The target was a toxin protein from Gammaproteobacteria, and the sequence used may be only one domain of it. The binder was an antibody Fv, a heavy-chain and a light-chain variable domain paired together. Nobody measured binding: the complexes and the effects of every substitution described here were all computed by a structure prediction model.

Target sequence: MNYRLTAPAKEDLLSIWEYTTDRWNEQQADQYIDTLDTRFVWLTNTSSQWNPRPEIGDGIYTFPEQSHVIVFWELQSDIEILRVLHRRMDLQRHF

Starting binder, heavy chain and light chain: VH: QVQLQQPGSELVRPGASVKLSCKASGYNLKNNESHWVKQRPGQGLEWIGNIIPSPGDTNYNEKFKRKATLTVDTSSNTAYMELSSLTSEDSAVYFCTVLPFPYWGQGTSVTVSS VL: DVVMTQTPLSLPVSLGDQASISCRSSQSALNLIGLNFLHWYLQKPGQSPKLLIYKASNRASGVPDRFSGSGSGTDFTLKISRVEAEDLGVYFCSQKRQGLGTFGGGTKLEIK

Residues were numbered sequentially along each chain, not by an antibody scheme. The site lay mostly on target helices, with smaller contributions from strands and a loop. It combined a greasy patch (target L13, L14, W17, I33 and F40) with a run of acidic residues (target E26, D30, D34 and D37) and polar or basic neighbors such as target Q27, Q31, T38 and R39. Each variant below was built on the baseline, meaning the best design so far, and compared with it.

### Variant 1: heavy-chain F101L with light-chain K55S

This variant carried two substitutions. Heavy-chain F101, in CDR-H3, packed against target Q27 and Q31. Light-chain K55, in CDR-L2, packed against target E26 and D30 and formed salt bridges with both. F101L kept a greasy side chain but removed the aromatic ring, while K55S replaced a long, positively charged side chain with a short, neutral one.

The binding outlook for the pair was likely strongly negative, and the baseline stayed as it was. The model found no reliable placement for the complex, so no new contacts could be read. Losing the charge opposite two acidic residues may have contributed, but the pair could not show which substitution mattered.

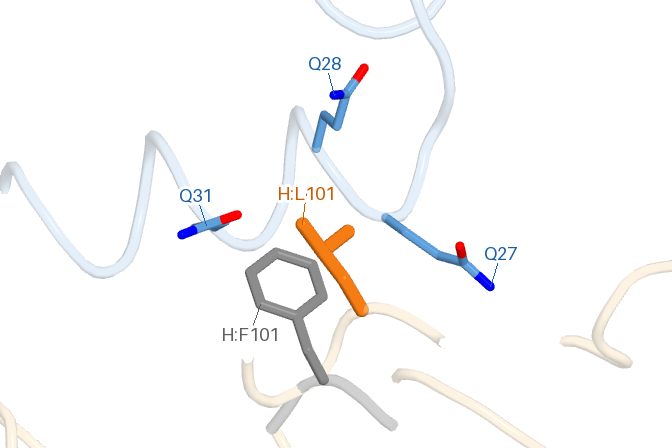
Close-up of heavy-chain F101L, with the old side chain in gray, the new one in orange and target residues Q27, Q28 and Q31 in blue. Dashes in these pictures mark polar contacts in a single prediction; only those that persist from model to model count as bonds in the text.

### Variant 2: heavy-chain E33Y

Heavy-chain E33, in CDR-H1, sat close to target D34, placing two negative charges near each other. Tyrosine removed the binder's charge but brought in a large aromatic ring.

In the E33Y variant, the binder's hold on the target was predicted to be far weaker, and the baseline was kept. The new side chain had no dependable position against the target. Relieving the charge clash was evidently not enough in the model; the bulk of tyrosine may have been hard to fit here.

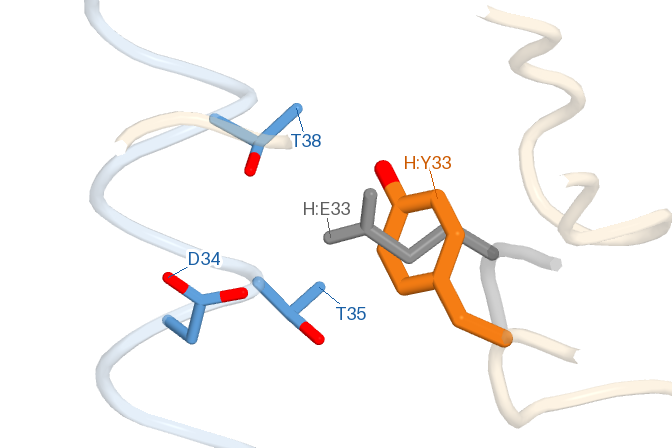
Close-up of heavy-chain E33Y with target residues D34, T35 and T38.

### Variant 3: heavy-chain Y27W

Heavy-chain Y27, also in CDR-H1, made only slight contact with target Q31. Tryptophan kept the aromatic character and added size, but lacked tyrosine's hydroxyl group.

According to the structural model, Y27W left binding to the target about the same, so the baseline did not change. W27 made no lasting contact with the target, and light-chain I33 lost its packing against target I33. With so little contact at position 27 to begin with, a small effect was perhaps unsurprising.

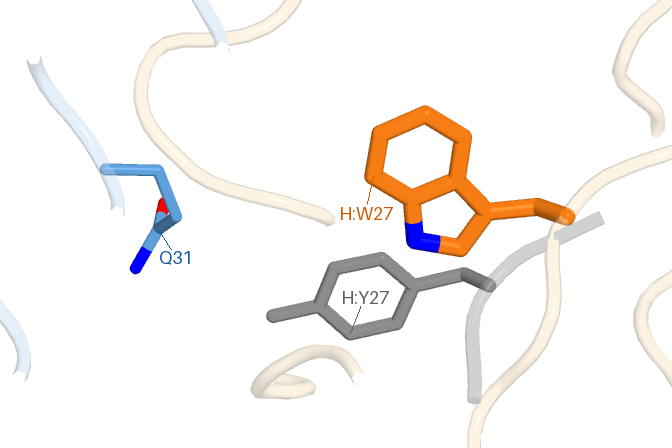
Close-up of heavy-chain Y27W with target residue Q31.

### Variant 4: light-chain L32W

Light-chain L32, in CDR-L1, was surrounded by target residues, packing against Y3, L5, L13, I33, D37 and F40. Tryptophan was also largely hydrophobic, but much bulkier.

The L32W binding outlook was likely strongly negative, and the baseline stood. The model could not place the variant with confidence, leaving no new contacts to compare. A likely reason was size: a spot that held leucine on many sides may have had no room for tryptophan.

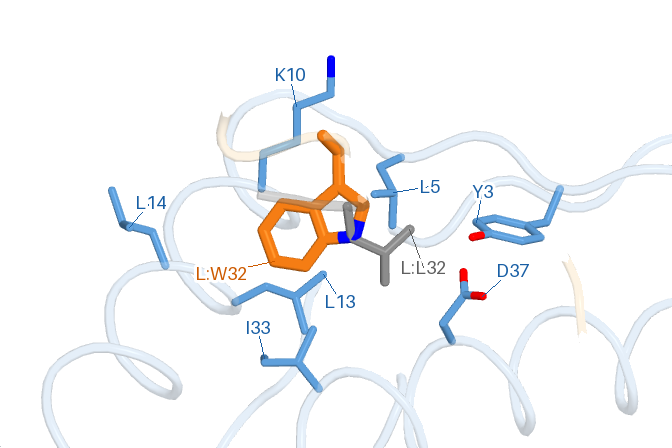
Close-up of light-chain L32W with target residues Y3, L5, K10, L13, L14, I33 and D37.

### Variant 5: light-chain G99P

Light-chain G99, in CDR-L3, came only marginally within reach of target T38. The substitution exchanged the most flexible residue for the most conformationally restricted one.

In the G99P variant, the binder's hold on the target was predicted to be weaker, and the baseline remained in place. The whole binding pose shifted. P99 had no stable contact, heavy-chain D57 lost both its hydrogen bond to target W42 and its packing there, and light-chain K96 no longer packed against target D34. Proline's rigidity may have altered the loop and disturbed contacts beyond position 99.

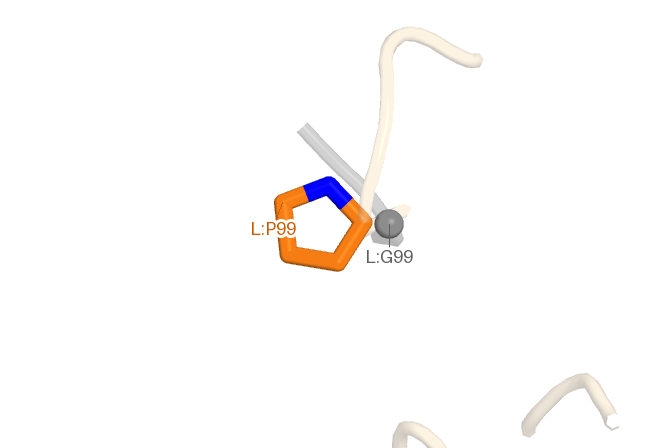
Close-up of light-chain G99P, with the old binder laid onto the new pose and no target residue close enough to be drawn.

### Variant 6: light-chain I33R

Light-chain I33, in CDR-L1, packed against target L13, L14, W17 and I33, the heart of the greasy patch. Arginine put a long, positively charged side chain in its place.

According to the structural model, I33R strongly decreased binding to the target, and the baseline was retained. No trustworthy pose emerged. The probable explanation was polarity: a charged group would be poorly suited to a neighborhood of hydrophobic target side chains.

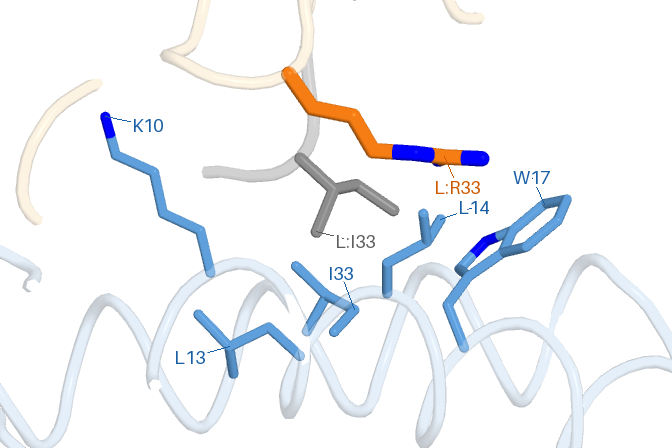
Close-up of light-chain I33R, with the variant laid onto the earlier design's pose and target residues K10, L13, L14, W17 and I33.

### Variant 7: light-chain L32R

This variant returned to light-chain L32, which still packed against target Y3, L5, L13, I33, D37 and F40. This time the replacement was arginine, longer than leucine and positively charged. One of the neighbors, target D37, was acidic; most of the others were hydrophobic.

The binding outlook for L32R was likely strongly negative, so the baseline carried on unchanged. The complex again lacked a dependable predicted arrangement. Any attraction to target D37 apparently did not make up for placing a charge among mostly greasy neighbors.

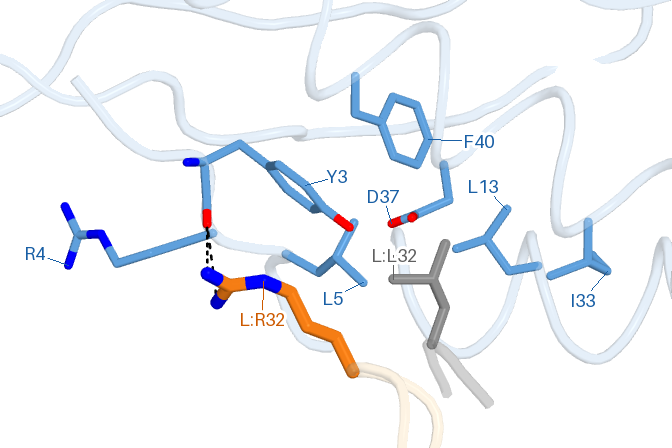
Close-up of light-chain L32R with target residues Y3, R4, L5, L13, I33, D37 and F40.

### Variant 8: light-chain R97F

Light-chain R97, in CDR-L3, only grazed target D37 in the baseline. Phenylalanine replaced its positive charge with a neutral aromatic ring.

In the R97F variant, the binder's hold on the target was predicted to be far weaker, and the baseline was not replaced. F97 could not be placed reliably. The baseline contact was too slight to account fully for so large an effect, though losing a positive charge near an acidic target residue may have played a part.

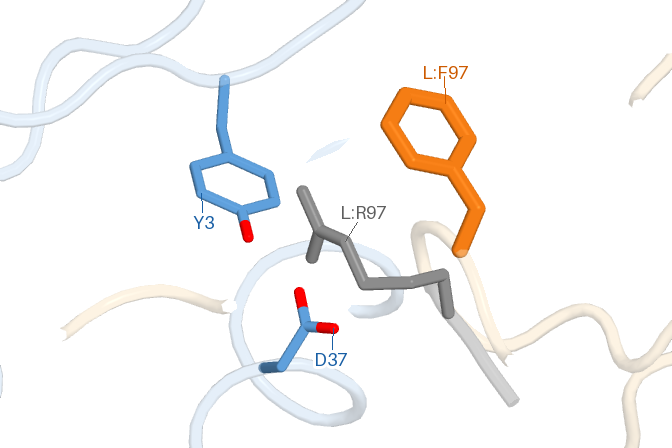
Close-up of light-chain R97F with target residues Y3 and D37.

### Variant 9: heavy-chain P55W with light-chain N31T

Two substitutions were again made together. Heavy-chain P55, in CDR-H2, packed against target R39, and was replaced by the much larger tryptophan. Light-chain N31, in CDR-L1, had a marginal contact with target I33, and was replaced by the smaller, still polar threonine.

According to the structural model, P55W with N31T strongly decreased binding to the target, leaving the baseline as before. Neither new residue had a credible position. Tryptophan's bulk was one possible cause, but the two effects could not be separated.

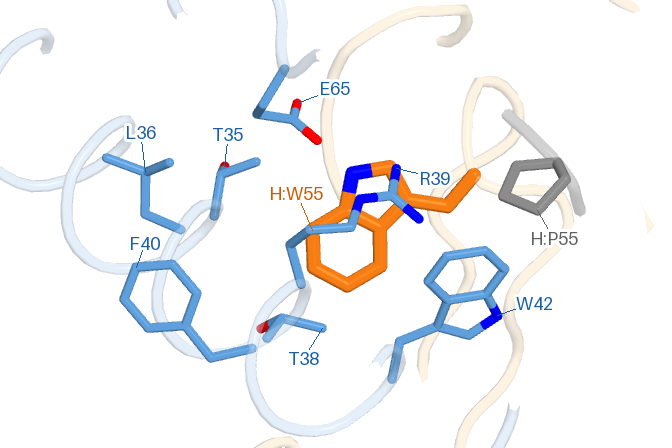
Close-up of heavy-chain P55W, with the variant laid onto the earlier design's pose and target residues T35, L36, T38, R39, F40, W42 and E65.

### Variant 10: heavy-chain I52L

Heavy-chain I52, in CDR-H2, lightly touched target T38. Leucine had the same number of atoms and the same greasy character, but a differently branched side chain.

The I52L binding outlook was likely positive, and this variant became the new baseline. L52 lightly touched target R39 as well as T38, and light-chain Y54 gained a hydrogen bond to target D30. The different branching may have suited the surface slightly better, though these modest changes only partly explained the gain.

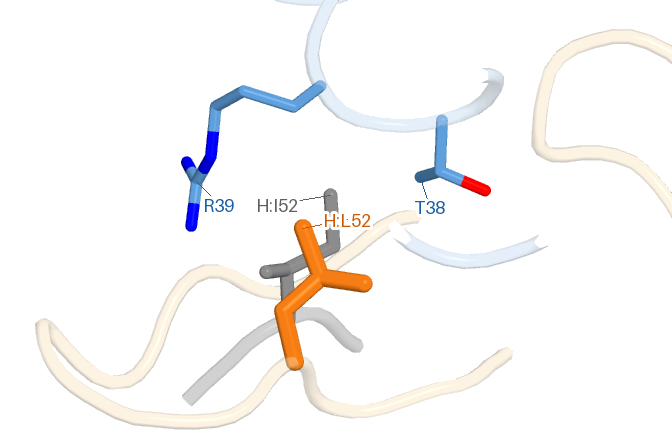
Close-up of heavy-chain I52L with target residues T38 and R39.

### Variant 11: heavy-chain E33Q

Position 33 of the heavy chain came up again, now on the I52L baseline. E33 still placed its negative charge close to target D34. Glutamine was nearly the same size, but neutral.

In the E33Q variant, the binder's hold on the target was predicted to be stronger, and the design became the baseline. Q33 formed hydrogen bonds to target D34 and T35 and to the backbone of target Q31, against which it also packed. Heavy-chain N50 gained a hydrogen bond to target T38, while heavy-chain L52 and D57 now packed against target R39. In exchange, light-chain Y54 lost its hydrogen bond to target D30 and light-chain Q98 its packing against target V41. The likely benefit was removing the like-charge repulsion while keeping a polar side chain of similar size.

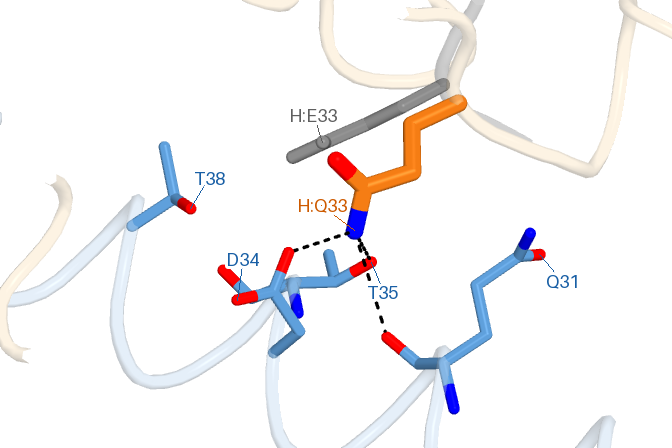
Close-up of heavy-chain E33Q with target residues Q31, D34, T35 and T38.

### Variant 12: heavy-chain N31L

Heavy-chain N31, in CDR-H1, sat at the margin of the interface, with only a faint contact to target Q66. Leucine exchanged its polar group for a greasy one.

According to the structural model, N31L left binding to the target about the same, and the baseline was kept. L31 made the same faint contact with target Q66. Such a peripheral position probably had little influence on binding.

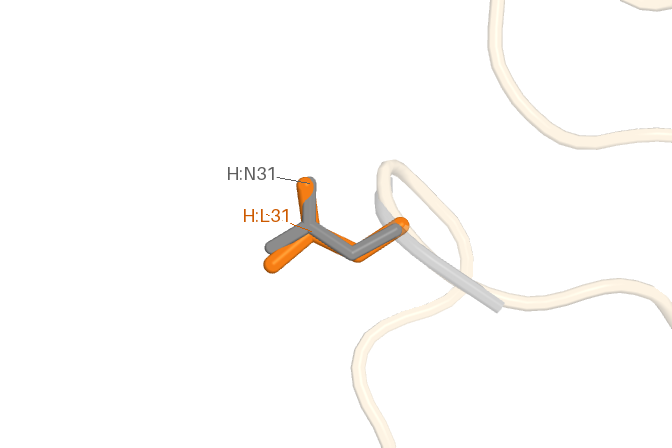
Close-up of heavy-chain N31L, with no target residue close enough to be drawn.

### Variant 13: heavy-chain Q33G

Heavy-chain Q33 now hydrogen-bonded to target D34 and T35 and to the backbone of target Q31, while packing against Q31. Glycine removed the side chain altogether.

The binding outlook for Q33G was likely strongly negative, and the baseline held. G33 had no steady contact with the target, and the hydrogen bond from heavy-chain N50 to target T38 disappeared too. The simplest inference was that the glutamine side chain's contacts mattered, beyond the mere absence of a negative charge.

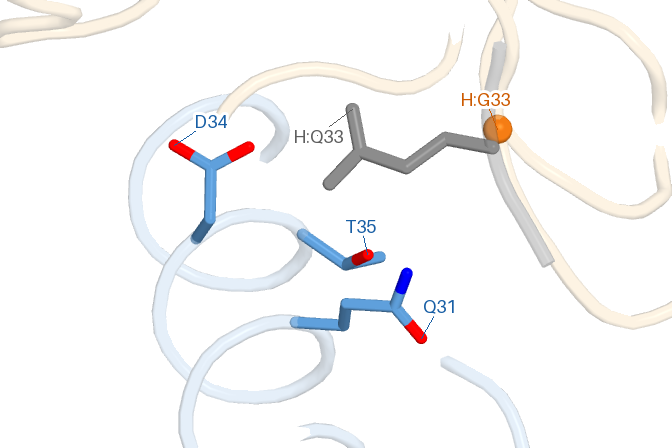
Close-up of heavy-chain Q33G with target residues Q31, D34 and T35.

### Variant 14: light-chain I33V with light-chain Q98N

Both substitutions were on the light chain. I33, in CDR-L1, packed against target L13, W17 and I33, and valine shortened it by one carbon. Q98, in CDR-L3, used its backbone to hydrogen-bond to target D37, and asparagine likewise shortened its side chain by one carbon.

In the I33V and Q98N variant, the binder's hold on the target was predicted to be stronger, and the pair was carried into the new baseline. V33 kept its greasy contacts and also packed against target L14, while N98 kept the backbone hydrogen bond. Elsewhere, light-chain Y54 packed against and hydrogen-bonded to target D30, and light-chain R97 hydrogen-bonded to target Y3. Heavy-chain N50 lost its hydrogen bond to target T38. Slightly smaller side chains may have fitted better, but credit could not be divided between the two.

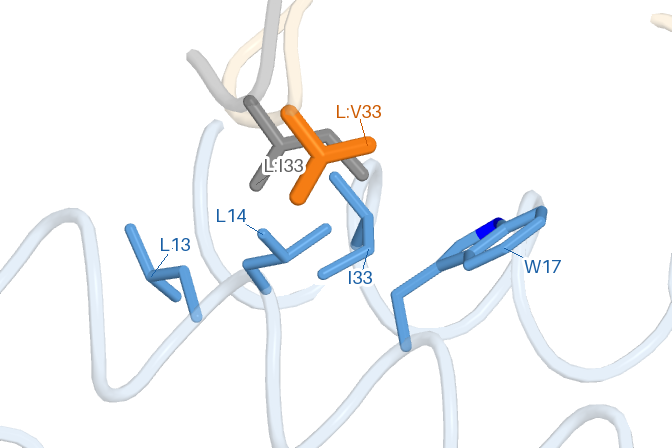
Close-up of light-chain I33V with target residues L13, L14, W17 and I33.

### Variant 15: light-chain L35I

Light-chain L35, in CDR-L1, packed against target W17. Isoleucine kept the size and greasiness and changed only the branching.

According to the structural model, L35I left binding to the target about the same, so the baseline was unaltered. I35 still packed against target W17, although light-chain K55 lost its packing against target E26. The similar chemistry of the two residues probably explained the small effect.

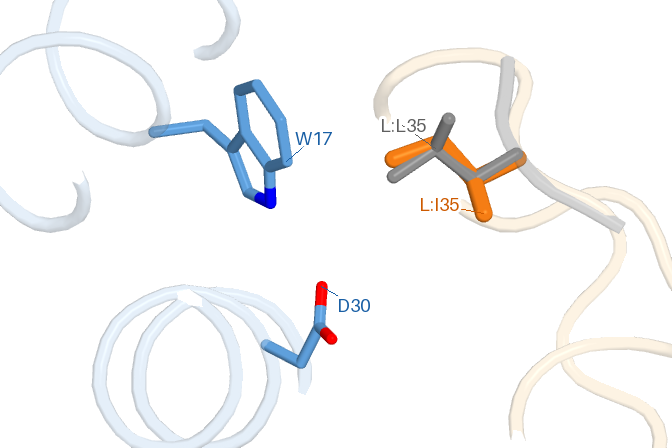
Close-up of light-chain L35I with target residues W17 and D30.

### Variant 16: heavy-chain F101H

Heavy-chain F101 was substituted alone this time. It still packed against target Q27 and Q31 from CDR-H3. Histidine kept an aromatic ring, but a smaller and more polar one.

The F101H binding outlook was likely strongly negative, and the baseline stayed. H101 packed against the same two glutamines, so its own contacts did not explain the drop. The losses lay elsewhere: the hydrogen bonds from heavy-chain Y27 to target Q31 and from light-chain Y54 to target D30, and the packing of heavy-chain N59 against target T38. The ring's greater polarity may have been unfavorable.

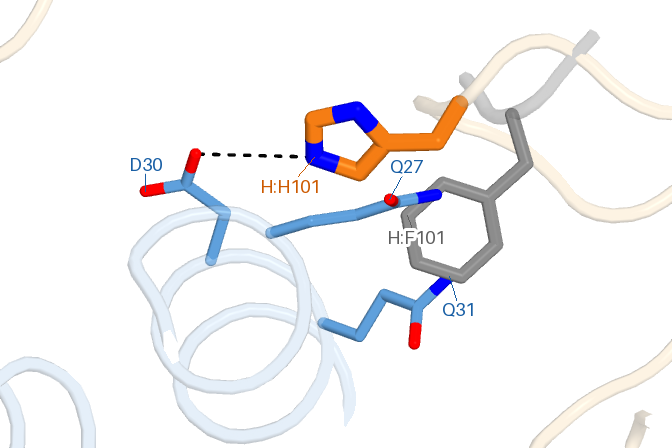
Close-up of heavy-chain F101H with target residues Q27, D30 and Q31.

### Variant 17: heavy-chain F101N

The same phenylalanine, with the same packing against target Q27 and Q31, was next replaced by asparagine, which was smaller, polar and not aromatic.

In the F101N variant, the binder's hold on the target was predicted to be weaker, and the baseline was left alone. N101 only skimmed target Q27 and Q31, and light-chain Y54 lost both its packing against target D30 and its hydrogen bond there. A small polar side chain probably could not replace the broad greasy surface of phenylalanine.

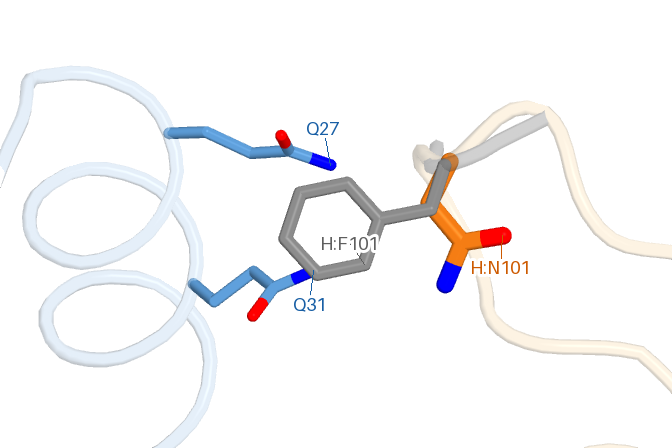
Close-up of heavy-chain F101N with target residues Q27 and Q31.

### Variant 18: light-chain K55S

Light-chain K55 was also tested on its own. In the baseline it packed against target E26 and D30 and held salt bridges with both. Serine was short and uncharged.

According to the structural model, K55S strongly decreased binding to the target, and the baseline was kept. S55 managed a hydrogen bond to target D30, and light-chain F37 gained packing against target D34. However, light-chain Y54 lost its contacts with target D30, and light-chain R97 its hydrogen bond to target Y3. The loss of the two salt bridges was the most likely reason.

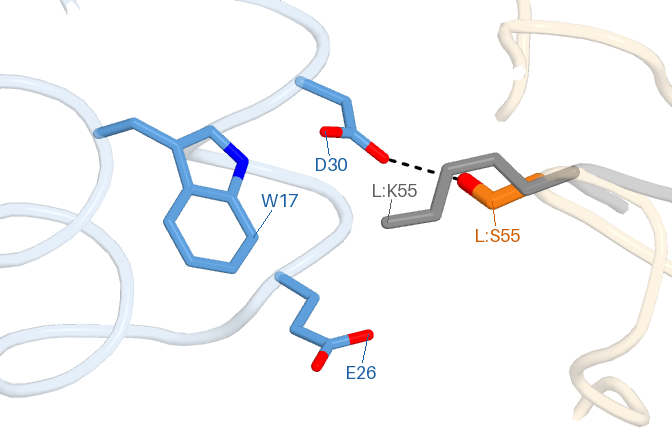
Close-up of light-chain K55S with target residues W17, E26 and D30.

### The final design

The best design overall was the baseline set by the I33V and Q98N variant. It carried heavy-chain I52L and E33Q and light-chain I33V and Q98N, and was predicted to bind far better than the starting binder.

Final binder, heavy chain and light chain: VH: QVQLQQPGSELVRPGASVKLSCKASGYNLKNNQSHWVKQRPGQGLEWIGNILPSPGDTNYNEKFKRKATLTVDTSSNTAYMELSSLTSEDSAVYFCTVLPFPYWGQGTSVTVSS VL: DVVMTQTPLSLPVSLGDQASISCRSSQSALNLVGLNFLHWYLQKPGQSPKLLIYKASNRASGVPDRFSGSGSGTDFTLKISRVEAEDLGVYFCSQKRNGLGTFGGGTKLEIK

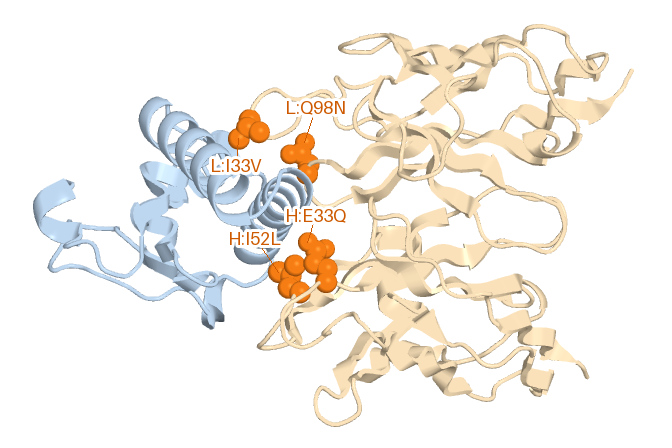
The whole final complex, with the target in pale blue, the binder in pale orange and the side chains that differ from the start shown as orange spheres.

### What this target favored in a binder

The predictions favored matching the target's greasy patch with compact hydrophobic side chains from CDR-L1. Leucine at light-chain 32 was best left alone, since both a bulkier and a charged replacement fared far worse. Light-chain 33 suited isoleucine or valine but not arginine, although valine was tested only alongside Q98N. Light-chain 35 accepted either leucine or isoleucine against target W17.

Facing the acidic residues, the predictions favored positive charge. Light-chain K55 was worth keeping for its salt bridges with target E26 and D30, and light-chain R97, which in the final model formed a salt bridge with target D37, was also best kept. Light-chain K96 paired with target D34 as well, but was never varied.

On the heavy chain, position 33 favored a neutral, polar side chain of glutamine's size: glutamate, tyrosine and glycine all did worse. Position 101 favored phenylalanine over histidine or asparagine; leucine there remained unresolved, because it was tested only with K55S, which was damaging by itself. Leucine was preferred to isoleucine at position 52.

The changes to avoid were negative charge near target D34, charge within the greasy patch, and proline at light-chain 99. Tryptophan at heavy-chain 55 was doubtful, having been tested only with N31T. Heavy-chain positions 27 and 31 offered little to gain from the substitutions tried.